Biochemist: A phenylalanine on a loop stands out at this site on fructose-like phosphotransferase enzyme IIB component 2, from Bacillota. The binder is a nanobody, numbered sequentially rather than by an antibody scheme.

Target: MKSQGFLFTMKVKKGGTAMKKKIVGLCACPAGIAHTYIVADKLEGEAKRMGYEAKVETQGFAGIENELTREDLNEASLIILANDIAISGEERFEGYEAKTVHSSMHEILHHAHEVIERFFEKEG

Starting nanobody: ELQLVESGGGLVQAGGSLTVSCAASGFTGGFLIEGWSRQAPGKERELVAAILLSGRTLYADTVKGRFTISRDNAKNTLYLQMNSLKPEDTAMYYCAKVGPGNYGDFNYWGQGTQVTVSG

Predicted structure:
């Protein structure tokens, strides 16, 4: 796909926003129900505060929530896997290694900003 | 001292509805997660519903579509509306909260209110 010149050439307004880069994540933890969901909220909130579109899948007591689709993975500029256990559907992420960062619940909880910032600094 | 007091439990026929409440008194700072767990005799306690500080709600598959968690911040009260009740919903229902700075597990619990579903 051409990166520009067709749908996103300048100040394209979509619901009052310009087209943003997208971060997607997945949080899964066996220990406490609180870890999975608090970390997911932290990651989503930090990404949005930094100016990114965000979608974070969780796998916990409520089953799979906000499940990442192939479209989500293709649109994402960064994929963050913050899973402390094996996840359902891990094969979905095959082929996306160049934009995937493996992290931990603890790292995201305390350092989400730095994880995101470090990735884009390395690219740029 | 924080106190969590559940109320509204009782005996209800299968297919019926019931609302349980959890009133918080004392110091009631922002909680990261508020939730309802239940424990049937001889079984482990299980989380059935939670509401995050963000307002996001979450439900175990066994209660999705039947239970609704909500909170009234002005009254410091957490609610669980239970519809289409089944005998397997029979349990002691506990209000639970995750305090600020505790990222592991629920660390504040009420004493529970009994819900018994007959028929």
């Amino acid at each position: 796909m051409k990166s520009q010149g067709f749908l996103f050439t300048m100040k394209v307004k979509k619901g009052g926003t310009a087209m943003k880069k997208k971060i997607v994540g997945l949080c899964a933890c066996p220990a406490g129900i609180a870890h999975t969901y608090i970390v997911a909220d932290k990651l989503e909130g930090e990404a949005k505060r930094m100016g990114y579109e965000a979608k974070v899948e969780t796998q916990g007591f409520a089953g799979i929530e906000n499940e990442l689709t192939r479209e989500d993975l293709n649109e994402a500029s960064l994929i963050i896997l913050a899973n402390d256990i094996a996840i359902s559907g891990e094969e979905r992420f095959e082929g996306y290694e160049a934009k995937t960062v493996h992290s931990s619940m603890h790292e995201i909880l305390h350092h989400a900003h730095e994880v995101i910032e470090r990735f884009f600094e390395k690219e740029g | 001292e924080l106190q969590l007091v559940e109320s509204g439990g009782g005996l209800v026929q299968a297919g019926g509805s019931l609302t349980v409440s959890c009133a918080a008194s004392g110091f009631t700072g922002g909680f990261l997660i508020e939730g309802w767990s239940r424990q049937a005799p001889g079984k482990e306690r299980e989380l059935v519903a939670a509401i995050l500080l963000s307002g996001r709600t979450l439900y175990a598959d066994t209660v999705k579509g039947r239970f609704t968690i909500s909170r009234d911040n002005a009254k410091n009260t957490l609610y669980l509306q239970m519809n289409s009740l089944k005998p397997e919903d029979t349990a002691m229902y506990y209000c639970a909260k995750v305090g600020p700075g505790n990222y592991g597990d629920f660390n504040y619990w009420g004493q529970g209110t009994q819900v018994t579903v007959s028929g």

Structural biologist: Every structure and binding effect we discuss is computed, not measured. That residue, target Phe61, meets binder Leu47, Ala50, Leu58 and Ala60. CDR1 lies against target Ala34 and Ile38, CDR2 reaches Tyr37 and Asp41, and CDR3 covers the start of that helix.

Biochemist: What is your best estimate: does serine in place of binder Gly104 strengthen, weaken or preserve binding?

Structural biologist: Weakens, by this estimate. Either residue only grazes target Gly32, Ala34 and His35, and binder Arg56 gains a salt bridge to target Glu65, so the contacts don't explain the loss. The starting design remains our template, the best so far.

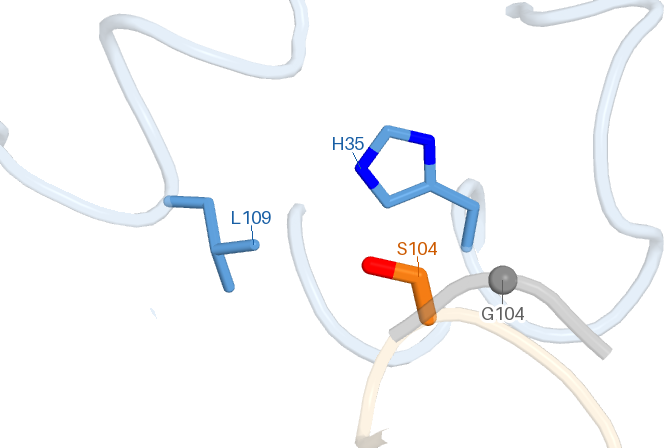
Serine (orange) in place of Gly104 (gray), with target His35 and Leu109 in blue. Here and below, any dashes link polar atoms that lie close in one sampled model; the text counts only contacts that most of the models share.

Biochemist: Before I order tryptophan in place of binder Ile33, tyrosine in place of Leu52 and arginine in place of Ser54, do they hurt binding?

Structural biologist: Yes, predicted binding suffers badly. The old residues touch target Ala34, Ile38, Tyr37 and Asp41, but the mutant cannot be placed reliably. The larger side chains may crowd the helix.

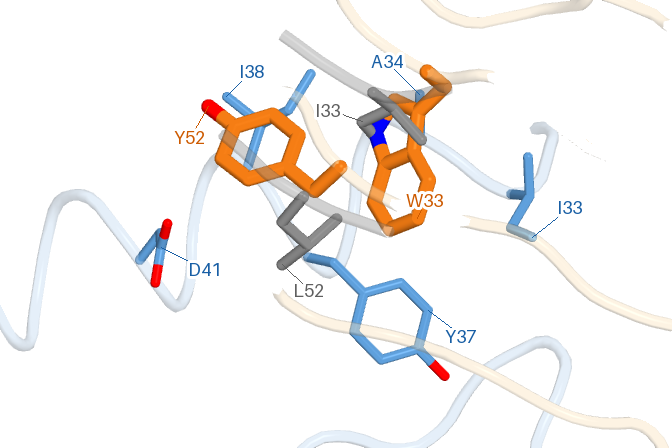
Tryptophan in place of binder Ile33 and tyrosine in place of Leu52, with target Ile33, Ala34, Tyr37, Ile38 and Asp41.

Biochemist: Is methionine in place of binder Ile33 a neutral change?

Structural biologist: No, it's predicted to be beneficial, and it enters the template. Methionine keeps target Ala34 and Ile38 and adds Tyr37, probably because an unbranched, flexible chain reaches further. Binder Leu52 also gains target Asp41 and binder Val98 gains Ile38, while binder Ala50 leaves Phe61.

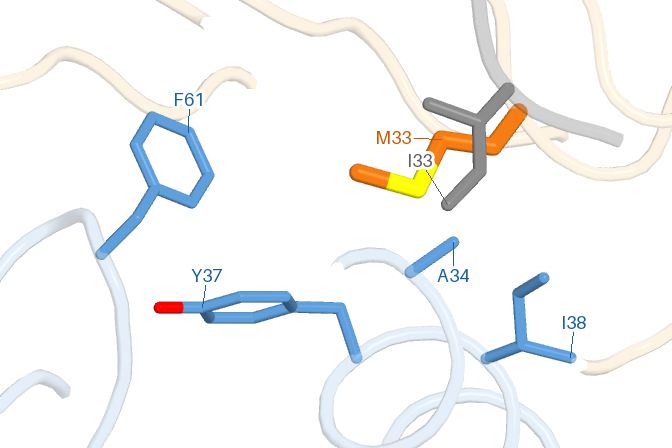
Methionine in place of binder Ile33, with target Ala34, Tyr37, Ile38 and Phe61.

Biochemist: Are valine in place of Leu58, serine in place of Gly99 and asparagine in place of Asp105 likely to be harmful?

Structural biologist: No, likely neutral, so the template stands. The shorter valine loses target Ala62, position 99 still has no lasting contact, and asparagine only skims the surface. New interactions, including binder Arg56 pairing with target Glu44, may compensate.

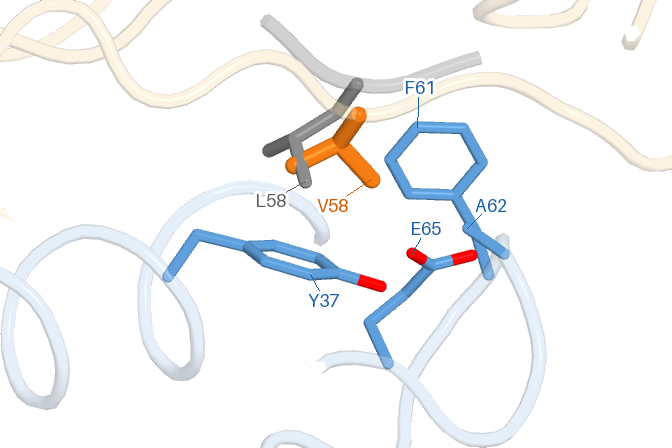
Valine in place of Leu58, with target Tyr37, Phe61, Ala62 and Glu65.

Biochemist: How does the mutant with histidine in place of Leu52 and asparagine in place of Gly104 fare against the template?

Structural biologist: Far worse, as modelled. Asparagine gains a backbone hydrogen bond with target His35, but histidine loses Tyr37. Binder Ala60 and Tyr103 also release target Phe61 and Leu109, so lost hydrophobic contact may outweigh the bond.

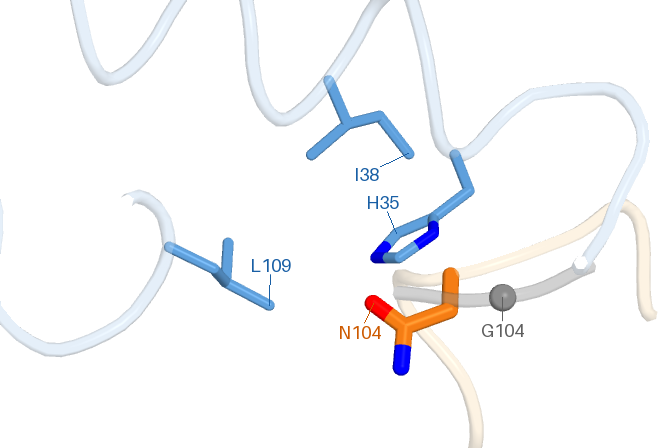
Asparagine in place of Gly104, with target His35, Ile38 and Leu109.

Biochemist: Would you expect arginine in place of Leu52, with serine in place of Gly104, to destabilise the complex?

Structural biologist: No, I'd expect it to be stabilised, and both join the template. Arginine keeps leucine's contacts with target Tyr37 and Asp41 and adds a salt bridge to that aspartate. Ser104 bonds backbone to backbone with target Ala34 and His35, and binder Leu53's backbone engages Asp41. Serine alone was unfavorable earlier, so its value may depend on the surrounding changes.

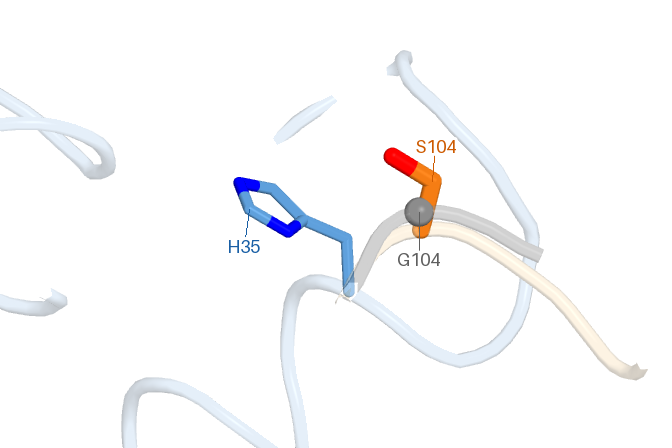
Serine in place of Gly104, with target His35.

Biochemist: Does tyrosine in place of Arg56 strengthen, weaken or preserve binding?

Structural biologist: Preserves it, by this estimate, and the template keeps arginine. The salt bridge to target Glu44 gives way to a glancing contact with Asn66, suggesting that this charge pair is dispensable.

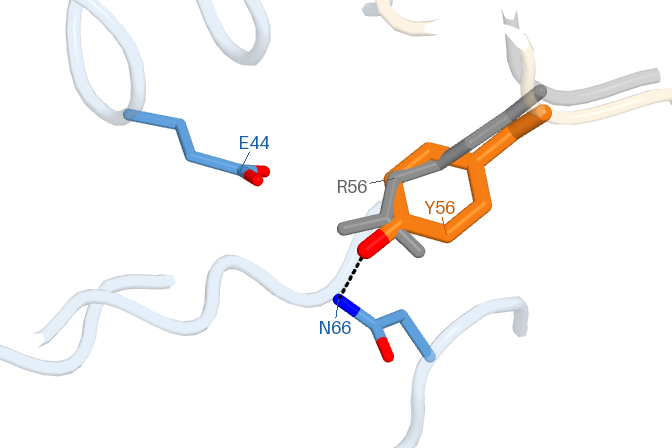
Tyrosine in place of Arg56, with target Glu44 and Asn66.

Biochemist: Before I order isoleucine in place of both Leu32 and Met33, plus leucine in place of Asp105, do they hurt binding?

Structural biologist: Yes, predicted binding suffers greatly. Binder position 32 keeps target Ile38, but position 33 trades Tyr37 for Ile38, and position 105 loosens from target Gly32. Binder Leu53 and Ser54 also lose their hydrogen bonds to Asp41. Losing methionine's reach plausibly contributes, though no change is isolated here.

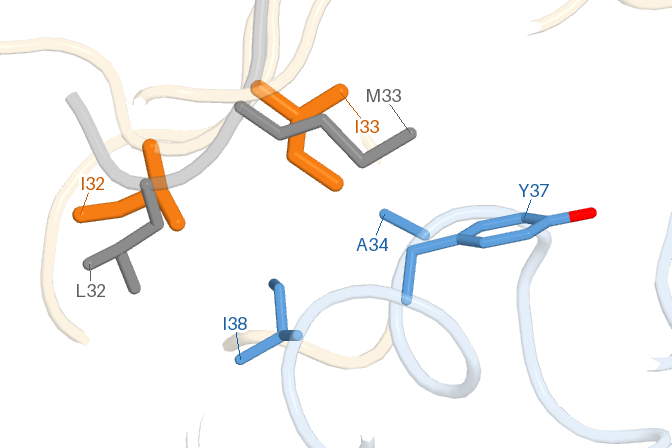
Isoleucine in place of Leu32 and Met33, with target Ala34, Tyr37 and Ile38.

Biochemist: Are leucine in place of Ser54, tyrosine in place of Arg56 and asparagine in place of Asp105 neutral together?

Structural biologist: No, they're computed to be beneficial, and this becomes the template. Leucine exchanges serine's hydrogen bond to target Asp41 for packing against Asp41 and Glu44. Tyrosine now lies against Glu44 and hydrogen-bonds to it, perhaps helped by the nearby leucine. Asparagine, whose amide can donate hydrogen bonds, keeps target Gly32 and bonds to the backbone of target Ile33. The credit belongs to the set.

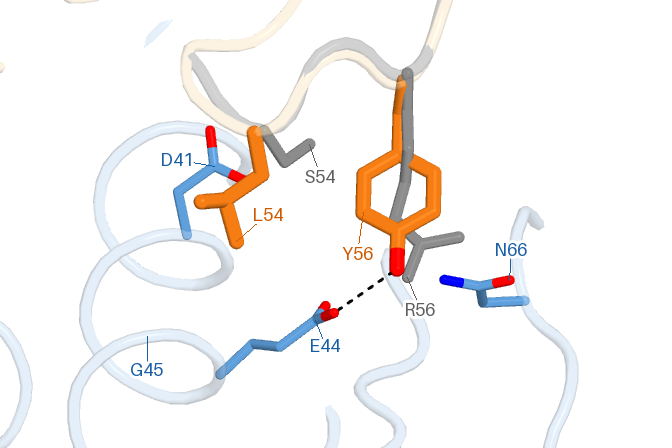
Tyrosine in place of Arg56 and leucine in place of Ser54, with target Asp41, Glu44, Gly45 and Asn66.

Biochemist: Are tryptophan in place of Leu58, alanine in place of Tyr59 and arginine in place of Asn105 likely to be harmful?

Structural biologist: Yes, very harmful in the prediction. Tryptophan keeps target Phe61 and Ala62 but loses Tyr37 and Glu65, while neither alanine nor arginine holds a contact. Binder Lys64 also loses its links to Ala62 and Glu65, perhaps because the bulky ring fits that loop poorly.

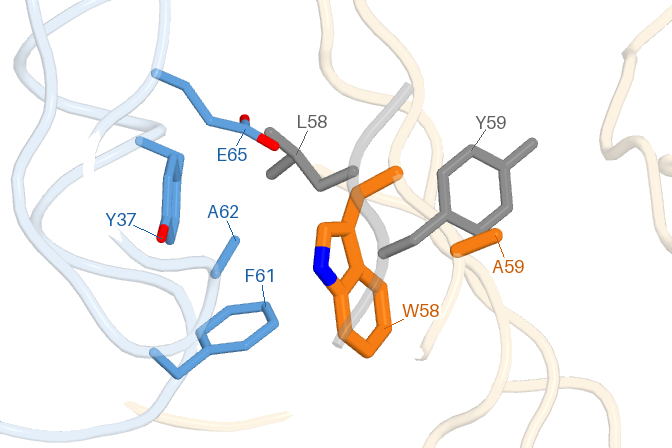
Tryptophan in place of Leu58 and alanine in place of Tyr59, with target Tyr37, Phe61, Ala62 and Glu65.

Biochemist: How does the mutant with valine in place of Leu53 and arginine in place of Tyr56 fare?

Structural biologist: It's predicted to fare worse. Valine preserves the backbone bond to target Asp41, but arginine rests on Asn66 instead of Glu44. Leaving Glu44 may be the cost, although valine could share the blame.

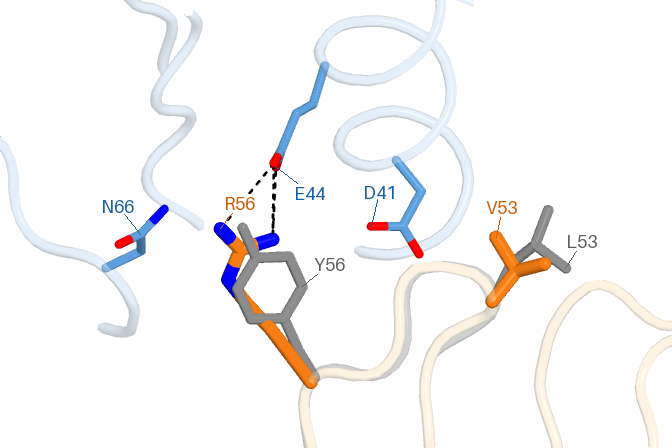
Arginine in place of Tyr56 and valine in place of Leu53, with target Asp41, Glu44 and Asn66.

Biochemist: Would you expect leucine in place of Arg52, serine in place of Leu54 and glycine in place of Ser104 to destabilise the complex?

Structural biologist: Yes, I'd expect severe destabilisation. Serine regains its hydrogen bond to target Asp41, but the salt bridge there disappears, as do position 104's backbone bonds to target Ile33, Ala34 and His35. Binder Tyr56 also leaves Glu44, consistent with Leu54 supporting it.

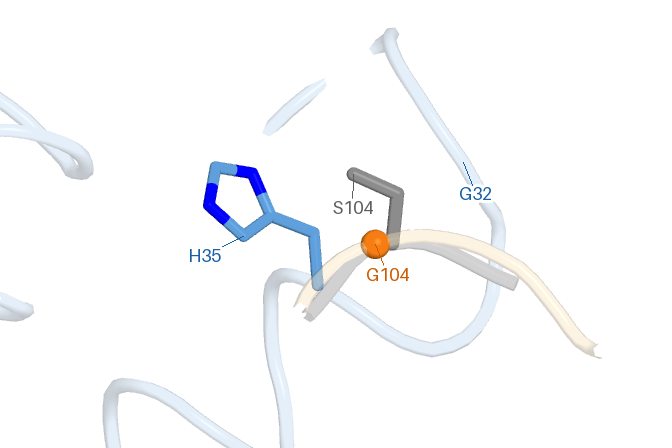
Glycine in place of Ser104, with target Gly32 and His35.

Biochemist: Do lysine in place of Tyr56 and isoleucine in place of Asn105 strengthen, weaken or preserve binding?

Structural biologist: They weaken it greatly, by this estimate. Despite its charge, lysine misses target Glu44 and merely brushes Asn66. Isoleucine's side chain cannot hydrogen-bond to target Ile33, and binder Leu54 comes away from Asp41 and Glu44.

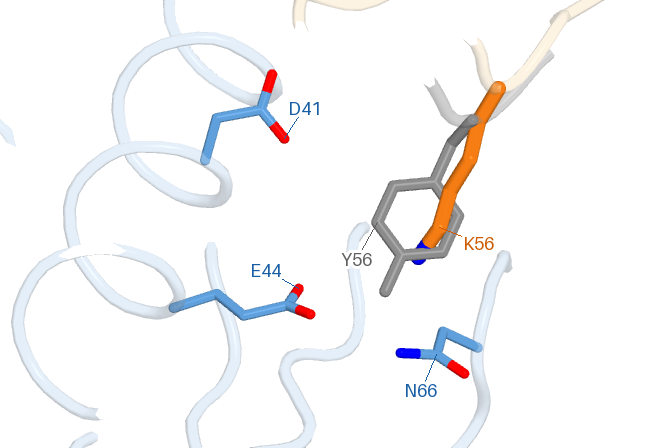
Lysine in place of Tyr56, with target Asp41, Glu44 and Asn66.

Biochemist: Before I order glycine in place of Arg52 and isoleucine in place of Leu58, do they hurt binding?

Structural biologist: Yes, modelled binding falls sharply. Glycine gives up target Tyr37 and the Asp41 salt bridge, isoleucine loses Phe61 and Ala62, and the nanobody shifts. The original pair probably helps hold CDR2 across helix and loop.

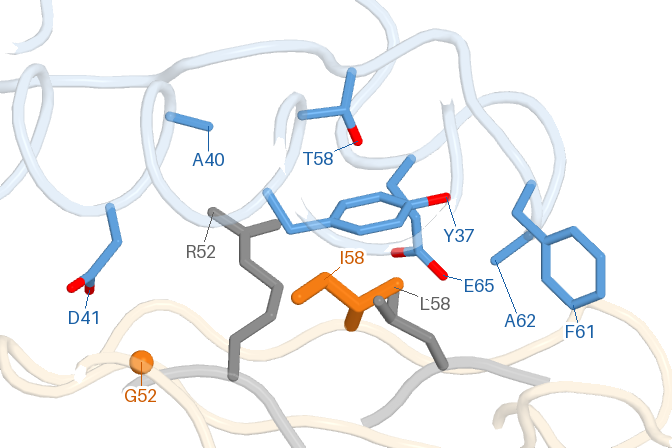
Isoleucine in place of Leu58 and glycine in place of Arg52, with target Tyr37, Asp41, Phe61, Ala62 and Glu65.

Biochemist: Is glutamine in place of Tyr56 a neutral change?

Structural biologist: No, it's predicted to be detrimental. Glutamine hydrogen-bonds to target Glu65 and Asn66 instead of Glu44. Those bonds apparently don't replace tyrosine's combination of ring packing and hydrogen bonding in this template.

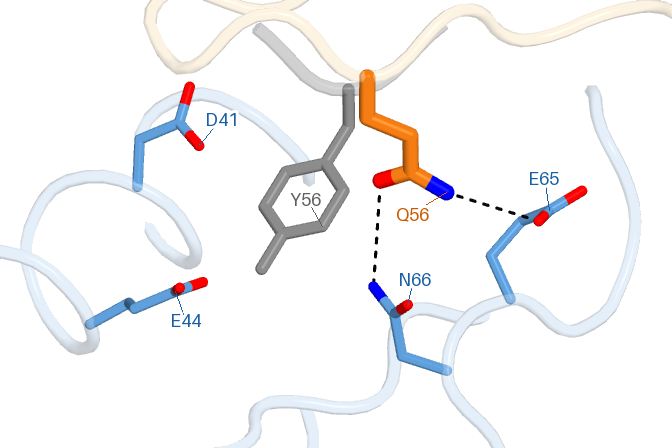
Glutamine in place of Tyr56, with target Asp41, Glu44, Glu65 and Asn66.

Biochemist: Are asparagine in place of Tyr59 and aspartate in place of Tyr103 likely to be harmful?

Structural biologist: No, likely neutral, so the template stands. Position 59 only grazes target Phe61 and Ala62 either way. Aspartate loses target Leu109 and scarcely reaches Ile38, suggesting that neither ring is essential.

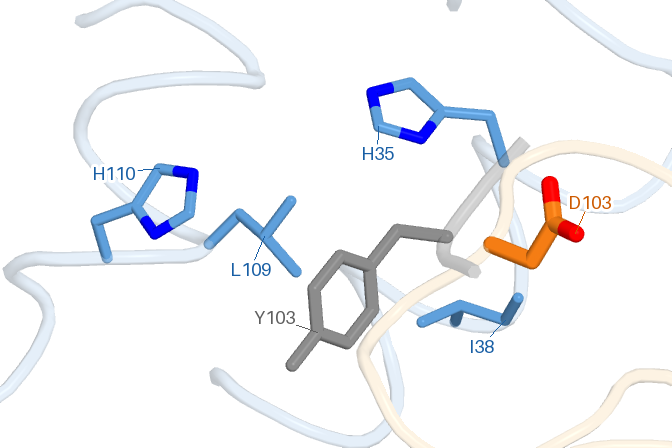
Aspartate in place of Tyr103, with target His35, Ile38, Leu109 and His110.

Biochemist: Which design is best overall?

Structural biologist: The one carrying Met33, Arg52, Leu54, Tyr56, Ser104 and Asn105. Its predicted binding is far better than the starting design's, and its interface is confidently modelled.

Final nanobody: ELQLVESGGGLVQAGGSLTVSCAASGFTGGFLMEGWSRQAPGKERELVAAIRLLGYTLYADTVKGRFTISRDNAKNTLYLQMNSLKPEDTAMYYCAKVGPGNYSNFNYWGQGTQVTVSG

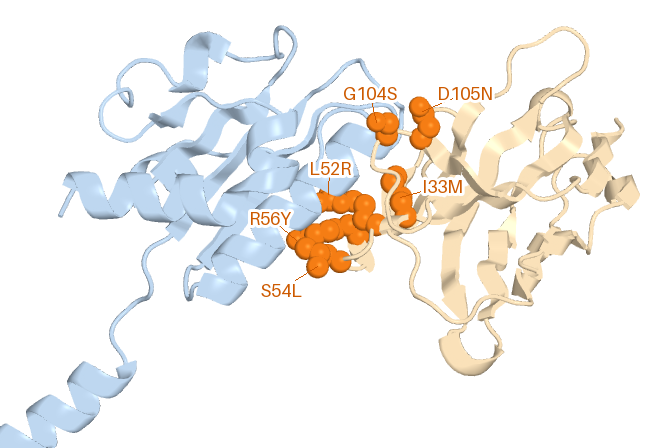
The final complex, with the target pale blue, the binder pale orange and side chains that differ from the start as orange spheres.

Biochemist: So what does this target want from a binder?

Structural biologist: Along the helix, the predictions favor flexible, hydrophobic methionine at binder position 33 and arginine at 52, both reaching target Tyr37, with the arginine pairing with Asp41. They favor binder Leu54 and Tyr56 together against target Glu44. In CDR3, they favor small, polar Ser104 and Asn105, in combination with the other changes, bonding to the target backbone from Ile33 to His35. Binder Leu47, Leu58 and Ala60 cover target Phe61, while binder Lys64 pairs with Glu65.

They disfavor combinations that put tryptophan at binder position 33 or 58, remove Arg52, or put leucine, isoleucine or arginine at 105. Nor is positive charge enough at 56: once tyrosine is seated on Glu44, the mutants carrying arginine or lysine there miss that acid and are predicted to bind less well.